The target is an antitoxin from Rhodococcus.

Target sequence: MLTYPEELSVTVRRVQDTIERIVGNGSVHGIRISVTPTGRIVALEIPPEAYNWSPDVLATRITAAHDLASADADEQARYARVELADDLRIRRIVSGIGQR

Starting antibody Fv, with heavy chain (HC) and light chain (LC) each numbered sequentially: VH: EVQLVESGAEVKKPGSSVKVSCKASGGTFRLYIITWVRQAPGQGLEWVGGFRIMRGIANYAQKFQGRVTITADESTSTAYMELTSLTSEDTAVYYCARLDLATLDGLDPWGQGTLVTVSS VL: DIQLTQSPSSLSASVGDRVTITCQASQDLSDDVNWYQQKPGKAPNLLIYDAYYLHTGVPSRFRGSGSGTDFTFTISSLQPEDIATYYCQQEGLKTATFGQGTRLEIK

Folding the sequences together gives this model.
Amino acid sequence: MLTYPEELSVTVRRVQDTIERIVGNGSVHGIRISVTPTGRIVALEIPPEAYNWSPDVLATRITAAHDLASADADEQARYARVELADDLRIRRIVSGIGQR
Amino acid sequence: EVQLVESGAEVKKPGSSVKVSCKASGGTFRLYIITWVRQAPGQGLEWVGGFRIMRGIANYAQKFQGRVTITADESTSTAYMELTSLTSEDTAVYYCARLDLATLDGLDPWGQGTLVTVSS
Amino acid sequence: DIQLTQSPSSLSASVGDRVTITCQASQDLSDDVNWYQQKPGKAPNLLIYDAYYLHTGVPSRFRGSGSGTDFTFTISSLQPEDIATYYCQQEGLKTATFGQGTRLEIK
């Protein structure tokens, strides 16, 4: 997969920096959660009507919102890794042409 | 327009096992809970269990705990329900249905149902 | 496991009547109750989600209400095609318990 060690290093760092900034979002019944690709919660909004929910229902709705946010973060991370794979493929092609 | 298509009817002997499949087309399978519901002749709907695709987590009704295994294969968008140690009381139509985590708007769609008949 | 108890178990009514079915939960479900119609030989159809929202294409004569432990399903003017069994269902990530059903017949 490596064609140029220095260009690979820059590309990998760029993708890692992109992934580290990813925030996935999910919403269920007015619960809004934002998470990192590792599932760490960086924002949680609980609507006023949640004060009337049973604890079990609140826990269920938070869990569902977290699942949606995690799926969103995973999809964003997947696109970033696809960009890396495509970039490395193109660099190998260009590298082969330039060395002639 | 999500569709769920189940495997065909089965005739089983007591003490054996059955595995019913439920293939989803359309939508985002990863965001589903695939729910299994059975209905014995002349009886009501009975929840058997469900599978959260994204987490790989199964939940079972207490009545079926220890006899049922629900799984899924994301690569084929197919869920499975296996019920073991069959008795005549397990004769029923077995439905799969989808809960979409993106909406939480109830079970829709349903599969067409799979008749499982347990007889000697 | 959550228990859902429907009342009545069966009823007969005339075309044009208002029909009411209740569903009582063993614990507070907030508004996480759905209603289904099932005709003989068919899979159930979703009618109402989150206690009161009509599913796409469901006629406006169907209505749901309630929250907590007590839920109500109403047909404002019964039609011949409403002959079916009706189910309430608890919606959740872990469970999806159904009521025992209410068989509706037309006189």

All structures and effects on binding described here come from computer prediction, not from laboratory measurement.

Round 1. HC Arg55, in CDR-H2, lies against target Asp67, forms a salt bridge with it and hydrogen-bonds to His66 and Ser70. LC Ser30, in CDR-L1, rests on target Val57. What does HC R55T + LC S30I do to the starting design?

Prediction: The pair scores far below the starting design, which remains the incumbent, the best design so far. The model can no longer place the antibody reliably. Threonine has neither the reach nor the charge to pair with Asp67 as arginine does, a plausible cause, but the bulkier isoleucine could also be responsible.

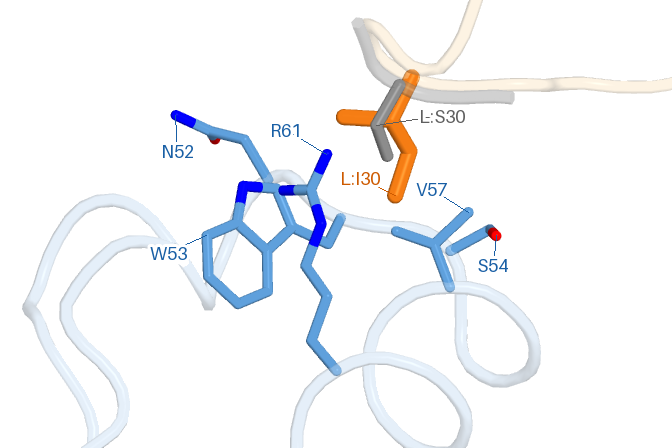
LC S30I, overlaid on the earlier pose near target Trp53, Ser54 and Val57, with the old side chain gray, the new one orange and target residues blue. Each close-up shows one of several predicted models, with close polar atoms joined by dashes; the text goes by what most predictions agree on, which may be fewer bonds.

Round 2. LC Asp50, in CDR-L2, sits against target His29. How does the charge reversal LC D50K fare?

Prediction: Predicted binding is much weaker, and the incumbent stays. No dependable pose emerges, so the new contacts are unknown. A long, positive side chain may be a poor neighbor for His29 and for target Arg61, which this part of the light chain also faces.

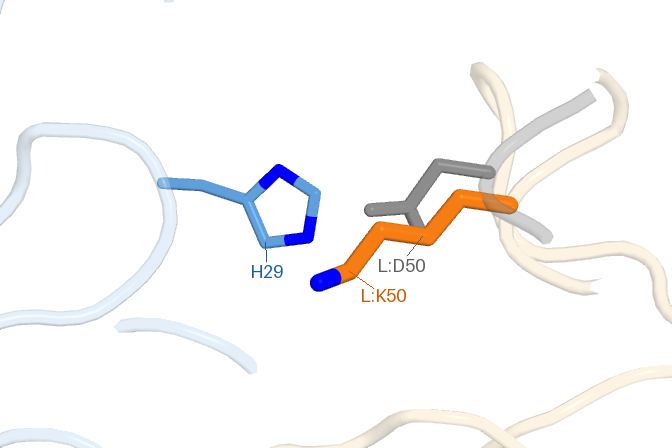
LC D50K beside target His29.

Round 3. HC Leu31, in CDR-H1, only grazes target Leu68 and Ala71. What follows from HC L31P?

Prediction: The variant comes out behind, with an uncertain pose, and is dropped. Proline restricts the backbone and removes its amide hydrogen, so it may reshape the loop. It also gives up leucine's branched tip, which may matter more than the light contact suggests.

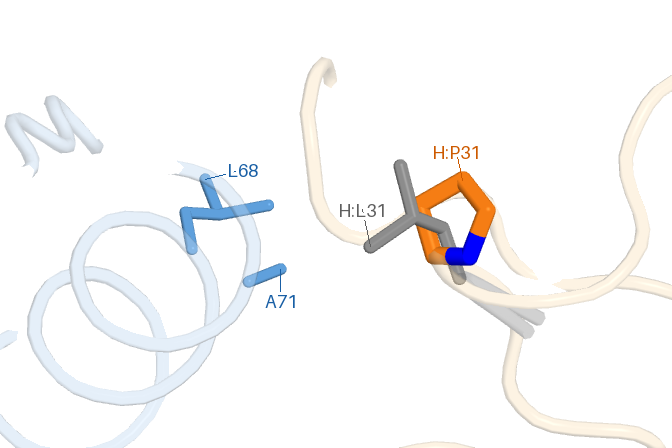
HC L31P near target Leu68 and Ala71.

Round 4. HC Leu99, in CDR-H3, has no lasting contact with the target. How does HC L99Y compare with the incumbent?

Prediction: The modelled interface deteriorates, so leucine is kept. Tyr99 does not engage the target either, yet contacts shift elsewhere. HC Arg52 gains contact and hydrogen bonds with target Thr63, while HC Arg55 loses its bond to Ser70, LC Asp28 its backbone bond to Ser54, and LC Asp31 its salt bridge to Arg61. The larger ring probably acts indirectly, by nudging the loops or the way the chains sit together.

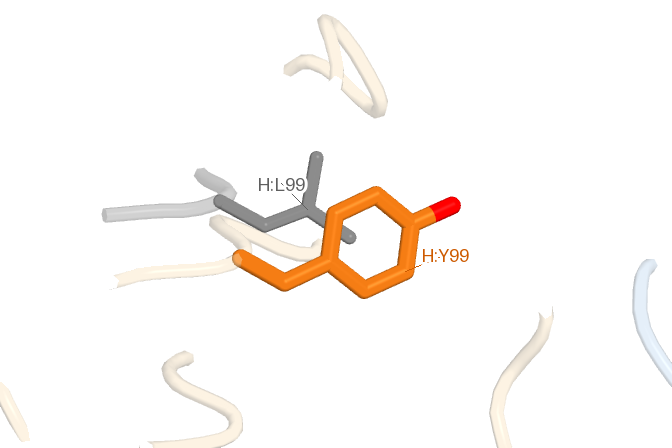
HC L99Y, with no target residue close enough to be drawn.

Round 5. HC Leu101, in CDR-H3, brushes target Asp67 and Leu68, and LC Asp50 lies against target His29. What happens when both become aromatic, in HC L101F + LC D50W?

Prediction: This design falls far behind in the prediction and is set aside. Its placement on the target is unreliable. Either ring could crowd the interface, and because the swaps come together, neither can be singled out.

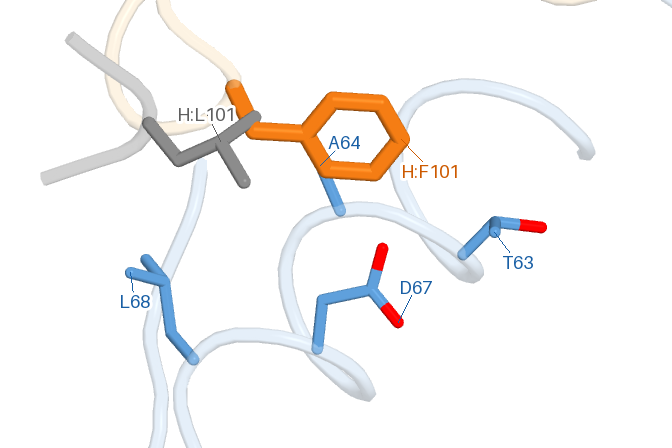
HC L101F near target Thr63, Ala64, Asp67 and Leu68.

Round 6. HC Leu31 still makes its glancing contact with target Leu68 and Ala71. What is the effect of HC L31M?

Prediction: It scores far below the incumbent, without a trustworthy pose, and Leu31 stays. Methionine is hydrophobic like leucine but unbranched and more flexible. Since proline also loses here, leucine's particular shape may matter, although the sparse contacts do not explain so large a drop.

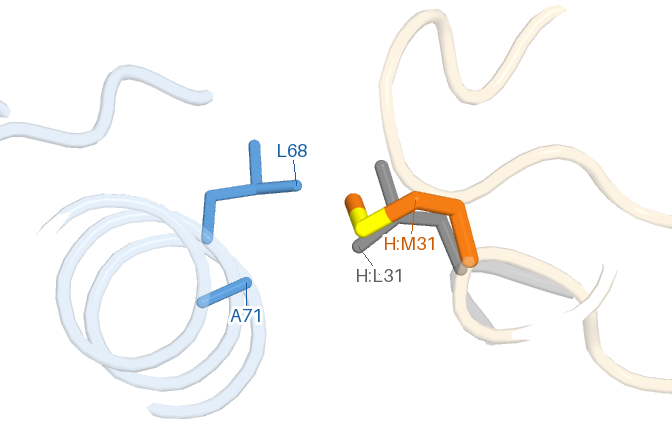
HC L31M, overlaid on the earlier pose near target Leu68 and Ala71.

Round 7. LC Asp32, in CDR-L1, forms a salt bridge with target Arg61, as does its neighbor LC Asp31. Where does LC D32A leave the design?

Prediction: Predicted binding is much stronger, and this variant becomes the incumbent. Ala32 only skims target Val57 and Arg61, but HC Leu104 now settles against Ala64 and LC Ser30 against Trp53. With LC Asp31 and Asp50 nearby, Asp32 may have been surplus negative charge that was costly to shield from water. A small neutral residue could ease that cost and let the surfaces fit more closely.

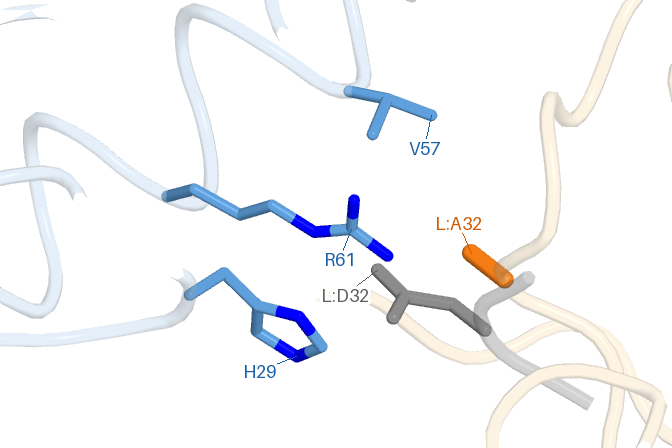
LC D32A with target His29, Val57 and Arg61.

Round 8. In the incumbent, which carries LC Ala32, LC Asp50 touches and hydrogen-bonds to target His29 and forms a salt bridge with Arg61. What does LC D50L do?

Prediction: The two designs score about level, and Asp50 is retained. Leucine keeps the contact with His29 but loses the polar bonds, while the backbones of HC Thr103 and Leu104 gain hydrogen bonds to His29, perhaps compensating. Negative charge therefore seems dispensable here, at least alongside Ala32. The earlier losses involving lysine and tryptophan could reflect positive charge or excess size.

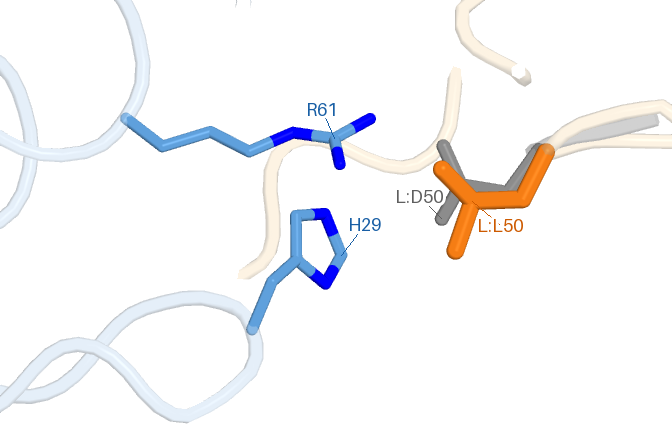
LC D50L with target His29 and Arg61.

Round 9. HC Met54, in CDR-H2, lies along a target helix, touching Asp67, Ser70 and Ala71. How does HC M54Y fare?

Prediction: The modelled interface improves, and Tyr54 joins LC Ala32 in the incumbent. Tyrosine covers the same residues and adds hydrogen bonds to target Asp74 and to the backbone of Ser70 and Ala71. A rigid, flat ring probably suits the shallow surface left by these small side chains, and the hydroxyl may contribute as well.

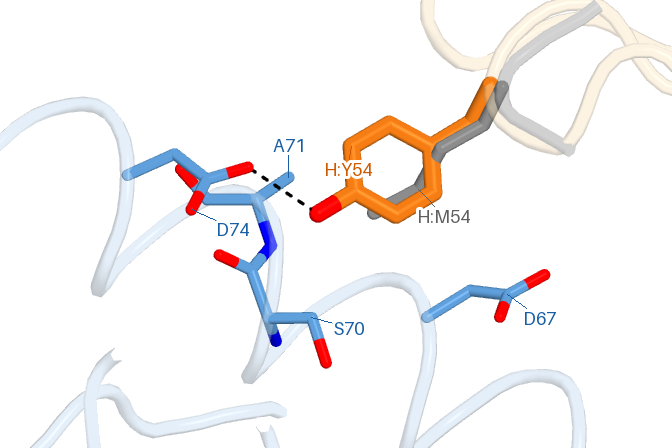
HC M54Y with target Asp67, Ser70, Ala71 and Asp74.

Round 10. LC Asp28, in CDR-L1, touches target Ser54 and makes a backbone hydrogen bond to it. LC Leu93, in CDR-L3, rests on target Thr60, Thr63 and Ala64. What comes of LC D28Y + LC L93P?

Prediction: Predicted binding is essentially unchanged, and neither swap is adopted. Tyr28 stays against Ser54 and hydrogen-bonds to the backbone of target Asn52, while Pro93 meets Asp56 in place of leucine's partners. HC Arg52 gains a bond to the Thr63 backbone and HC Leu104 reaches Arg61, but LC Ser30 leaves Val57. The gains and losses appear to cancel.

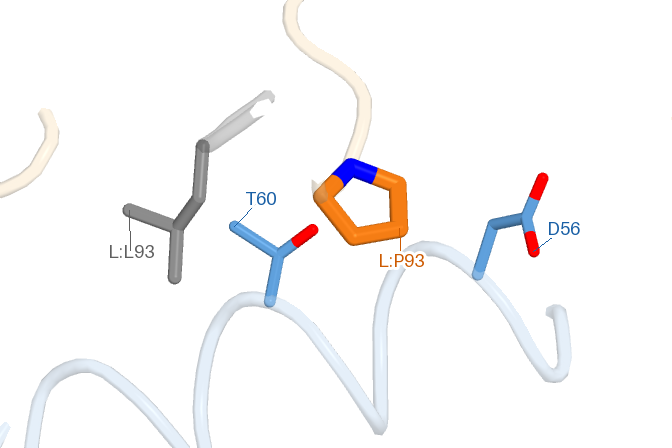
LC L93P near target Asp56 and Thr60, with the old binder overlaid on the new pose.

Round 11. HC Tyr54 covers target Asp67, Ser70 and Ala71, with hydrogen bonds to Asp74 and the helix backbone. HC Ala102, in CDR-H3, is in faint contact with target Ser27 and Leu68. How does HC Y54F + HC A102P compare?

Prediction: It comes out roughly even, leaving the incumbent in place. Phe54 keeps Ser70 and Ala71 but loses the hydrogen bonds and the Asp67 contact. Pro102 and HC Leu101 both press against Leu68, while LC Asp50 loses its polar bonds to His29 and Arg61. Either the ring supplies much of the benefit at position 54, or the added hydrophobic contact offsets the missing hydroxyl.

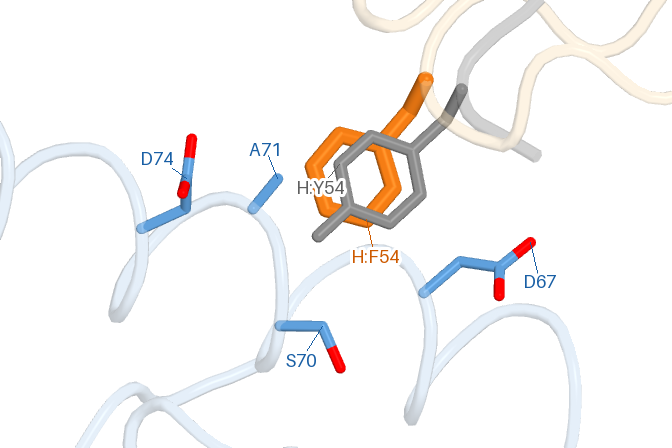
HC Y54F with target Asp67, Ser70, Ala71 and Asp74.

Round 12. LC Leu29, in CDR-L1, just reaches target Val57. What is the result of LC L29H?

Prediction: The variant scores on a par with the incumbent and is not carried forward. The new histidine touches and hydrogen-bonds to target Asp56. HC Thr103 and Leu104 gain backbone bonds to target His29, and HC Leu104 meets Arg61. However, LC Asp28 loses contact with Ser54, and LC Ser30 with both Trp53 and Ser54, so the loop seems to trade one foothold for another.

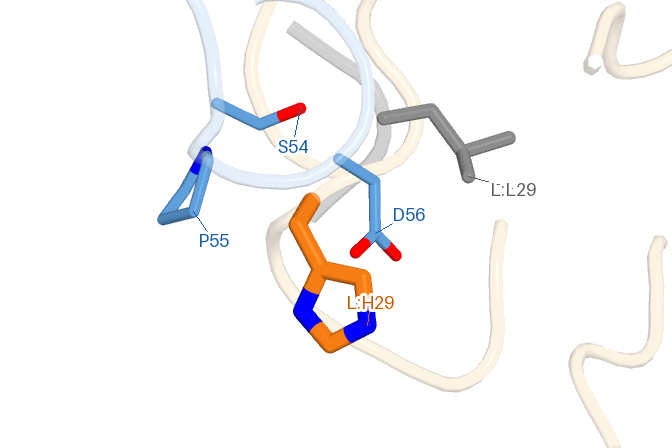
LC L29H near target Ser54, Pro55 and Asp56, with the old binder overlaid on the new pose.

Round 13. HC Arg52, in CDR-H2, forms a salt bridge with target Asp67. LC Gly92, in CDR-L3, lightly touches target Thr60. What does HC R52Y + LC G92N do?

Prediction: The pair comes out ahead, and both swaps enter the incumbent. Tyr52 hydrogen-bonds to Asp67, and Asn92 still only grazes Thr60. In CDR-H3, HC Leu101 gains contact with Leu68, Leu104 with Arg61, and Thr103 a backbone bond to His29. HC Tyr54 loses its bond to the Ser70 backbone, and HC Arg55 its bond to His66. With Arg55 still supplying a countercharge, Asp67 may be well served by a neutral donor, but the gain cannot be assigned to either swap alone.

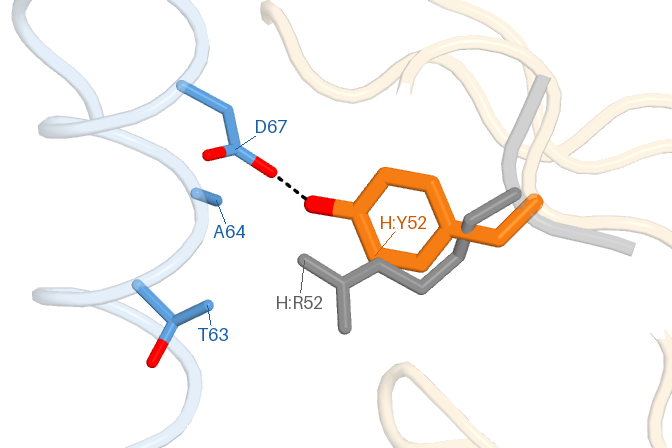
HC R52Y with target Thr63, Ala64 and Asp67.

Round 14. HC Leu101 now rests on target Leu68, and LC Gln27, in CDR-L1, hydrogen-bonds to target Asp56. How does HC L101D + LC Q27G fare?

Prediction: The modelled interface deteriorates sharply, and both swaps are discarded. Asp101 lies against target Ala64 and Asp67, bringing like charges together, and Gly27 makes no stable contact. HC Tyr54 loses its contact with Ala71 and its bond to Asp74. HC Leu31 shifts from Leu68 to Ala71, HC Ala102 reaches Leu68 and HC Leu104 reaches Thr60. Repulsion from Asp67 is a likely cause, though removing the glutamine may share the blame.

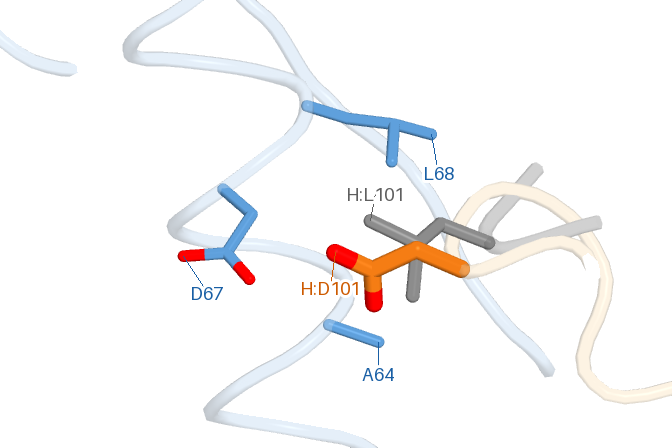
HC L101D with target Ala64, Asp67 and Leu68.

Round 15. LC Asp28 sits against target Ser54. What happens when LC D28N removes its charge?

Prediction: Predicted binding holds about steady, and the incumbent stands. Asparagine, similar in size and shape, keeps the Ser54 contact, which suggests that this contact does not depend on charge.

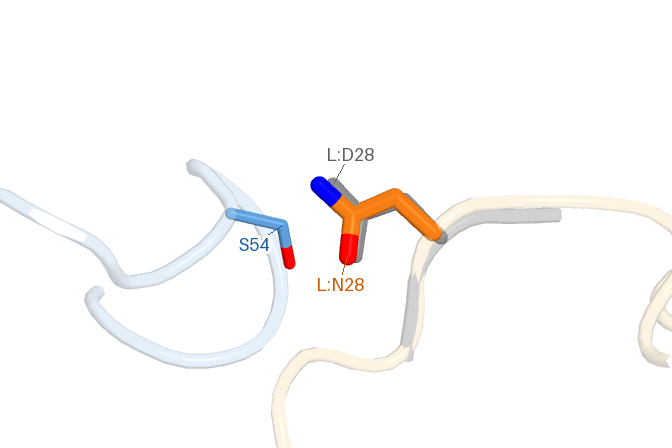
LC D28N beside target Ser54.

The best design overall is the incumbent from round 13, carrying HC R52Y + HC M54Y + LC D32A + LC G92N. It scores far above the starting design, and its interface is modelled with confidence.

Final sequence: VH: EVQLVESGAEVKKPGSSVKVSCKASGGTFRLYIITWVRQAPGQGLEWVGGFYIYRGIANYAQKFQGRVTITADESTSTAYMELTSLTSEDTAVYYCARLDLATLDGLDPWGQGTLVTVSS VL: DIQLTQSPSSLSASVGDRVTITCQASQDLSDAVNWYQQKPGKAPNLLIYDAYYLHTGVPSRFRGSGSGTDFTFTISSLQPEDIATYYCQQENLKTATFGQGTRLEIK

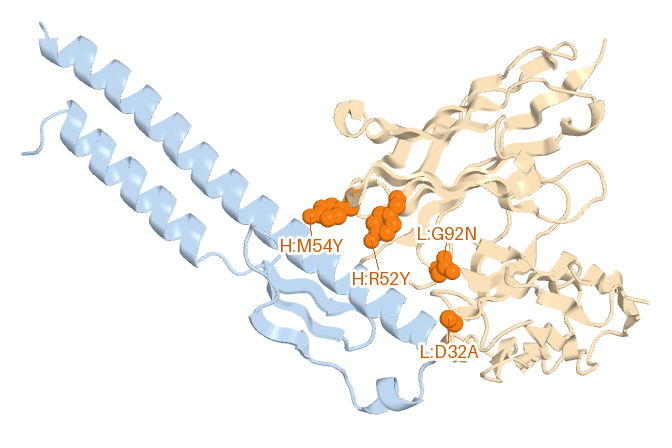
The whole final complex, with the target pale blue, the binder pale orange and side chains that differ from the start as orange spheres.

The predictions favor a heavy chain that covers the target helix from Ala64 to Asp74. Target Asp67 takes a positive charge from HC Arg55 and a hydrogen bond from HC Tyr52. The surface at Ser70 and Ala71 suits an aromatic ring at HC 54, where tyrosine also reaches Asp74, and HC Arg30 adds contact with Ala71. Leucines at HC 31 and 101 meet target Leu68. HC Leu104 spans Val28, His29, Arg61 and Ala64, while the HC Thr103 backbone bonds to His29.

On the light chain, the predictions favor a small neutral residue at LC 32, with LC Asp31 and Asp50 left to pair with target Arg61, although leucine is tolerated at 50. LC Gln27, Asp28 and Ser30 meet the stretch from Trp53 to Val57, and LC Leu93 covers Thr60 and Thr63. Positions 28, 29 and 93 appear more forgiving.

The predictions argue against aspartate at LC 32, lysine at LC 50, proline or methionine at HC 31, and tyrosine at HC 99. With less certainty, because these swaps come only in pairs, they also discourage an acid at HC 101 beside target Asp67, large rings at HC 101 and LC 50, and giving up HC Arg55.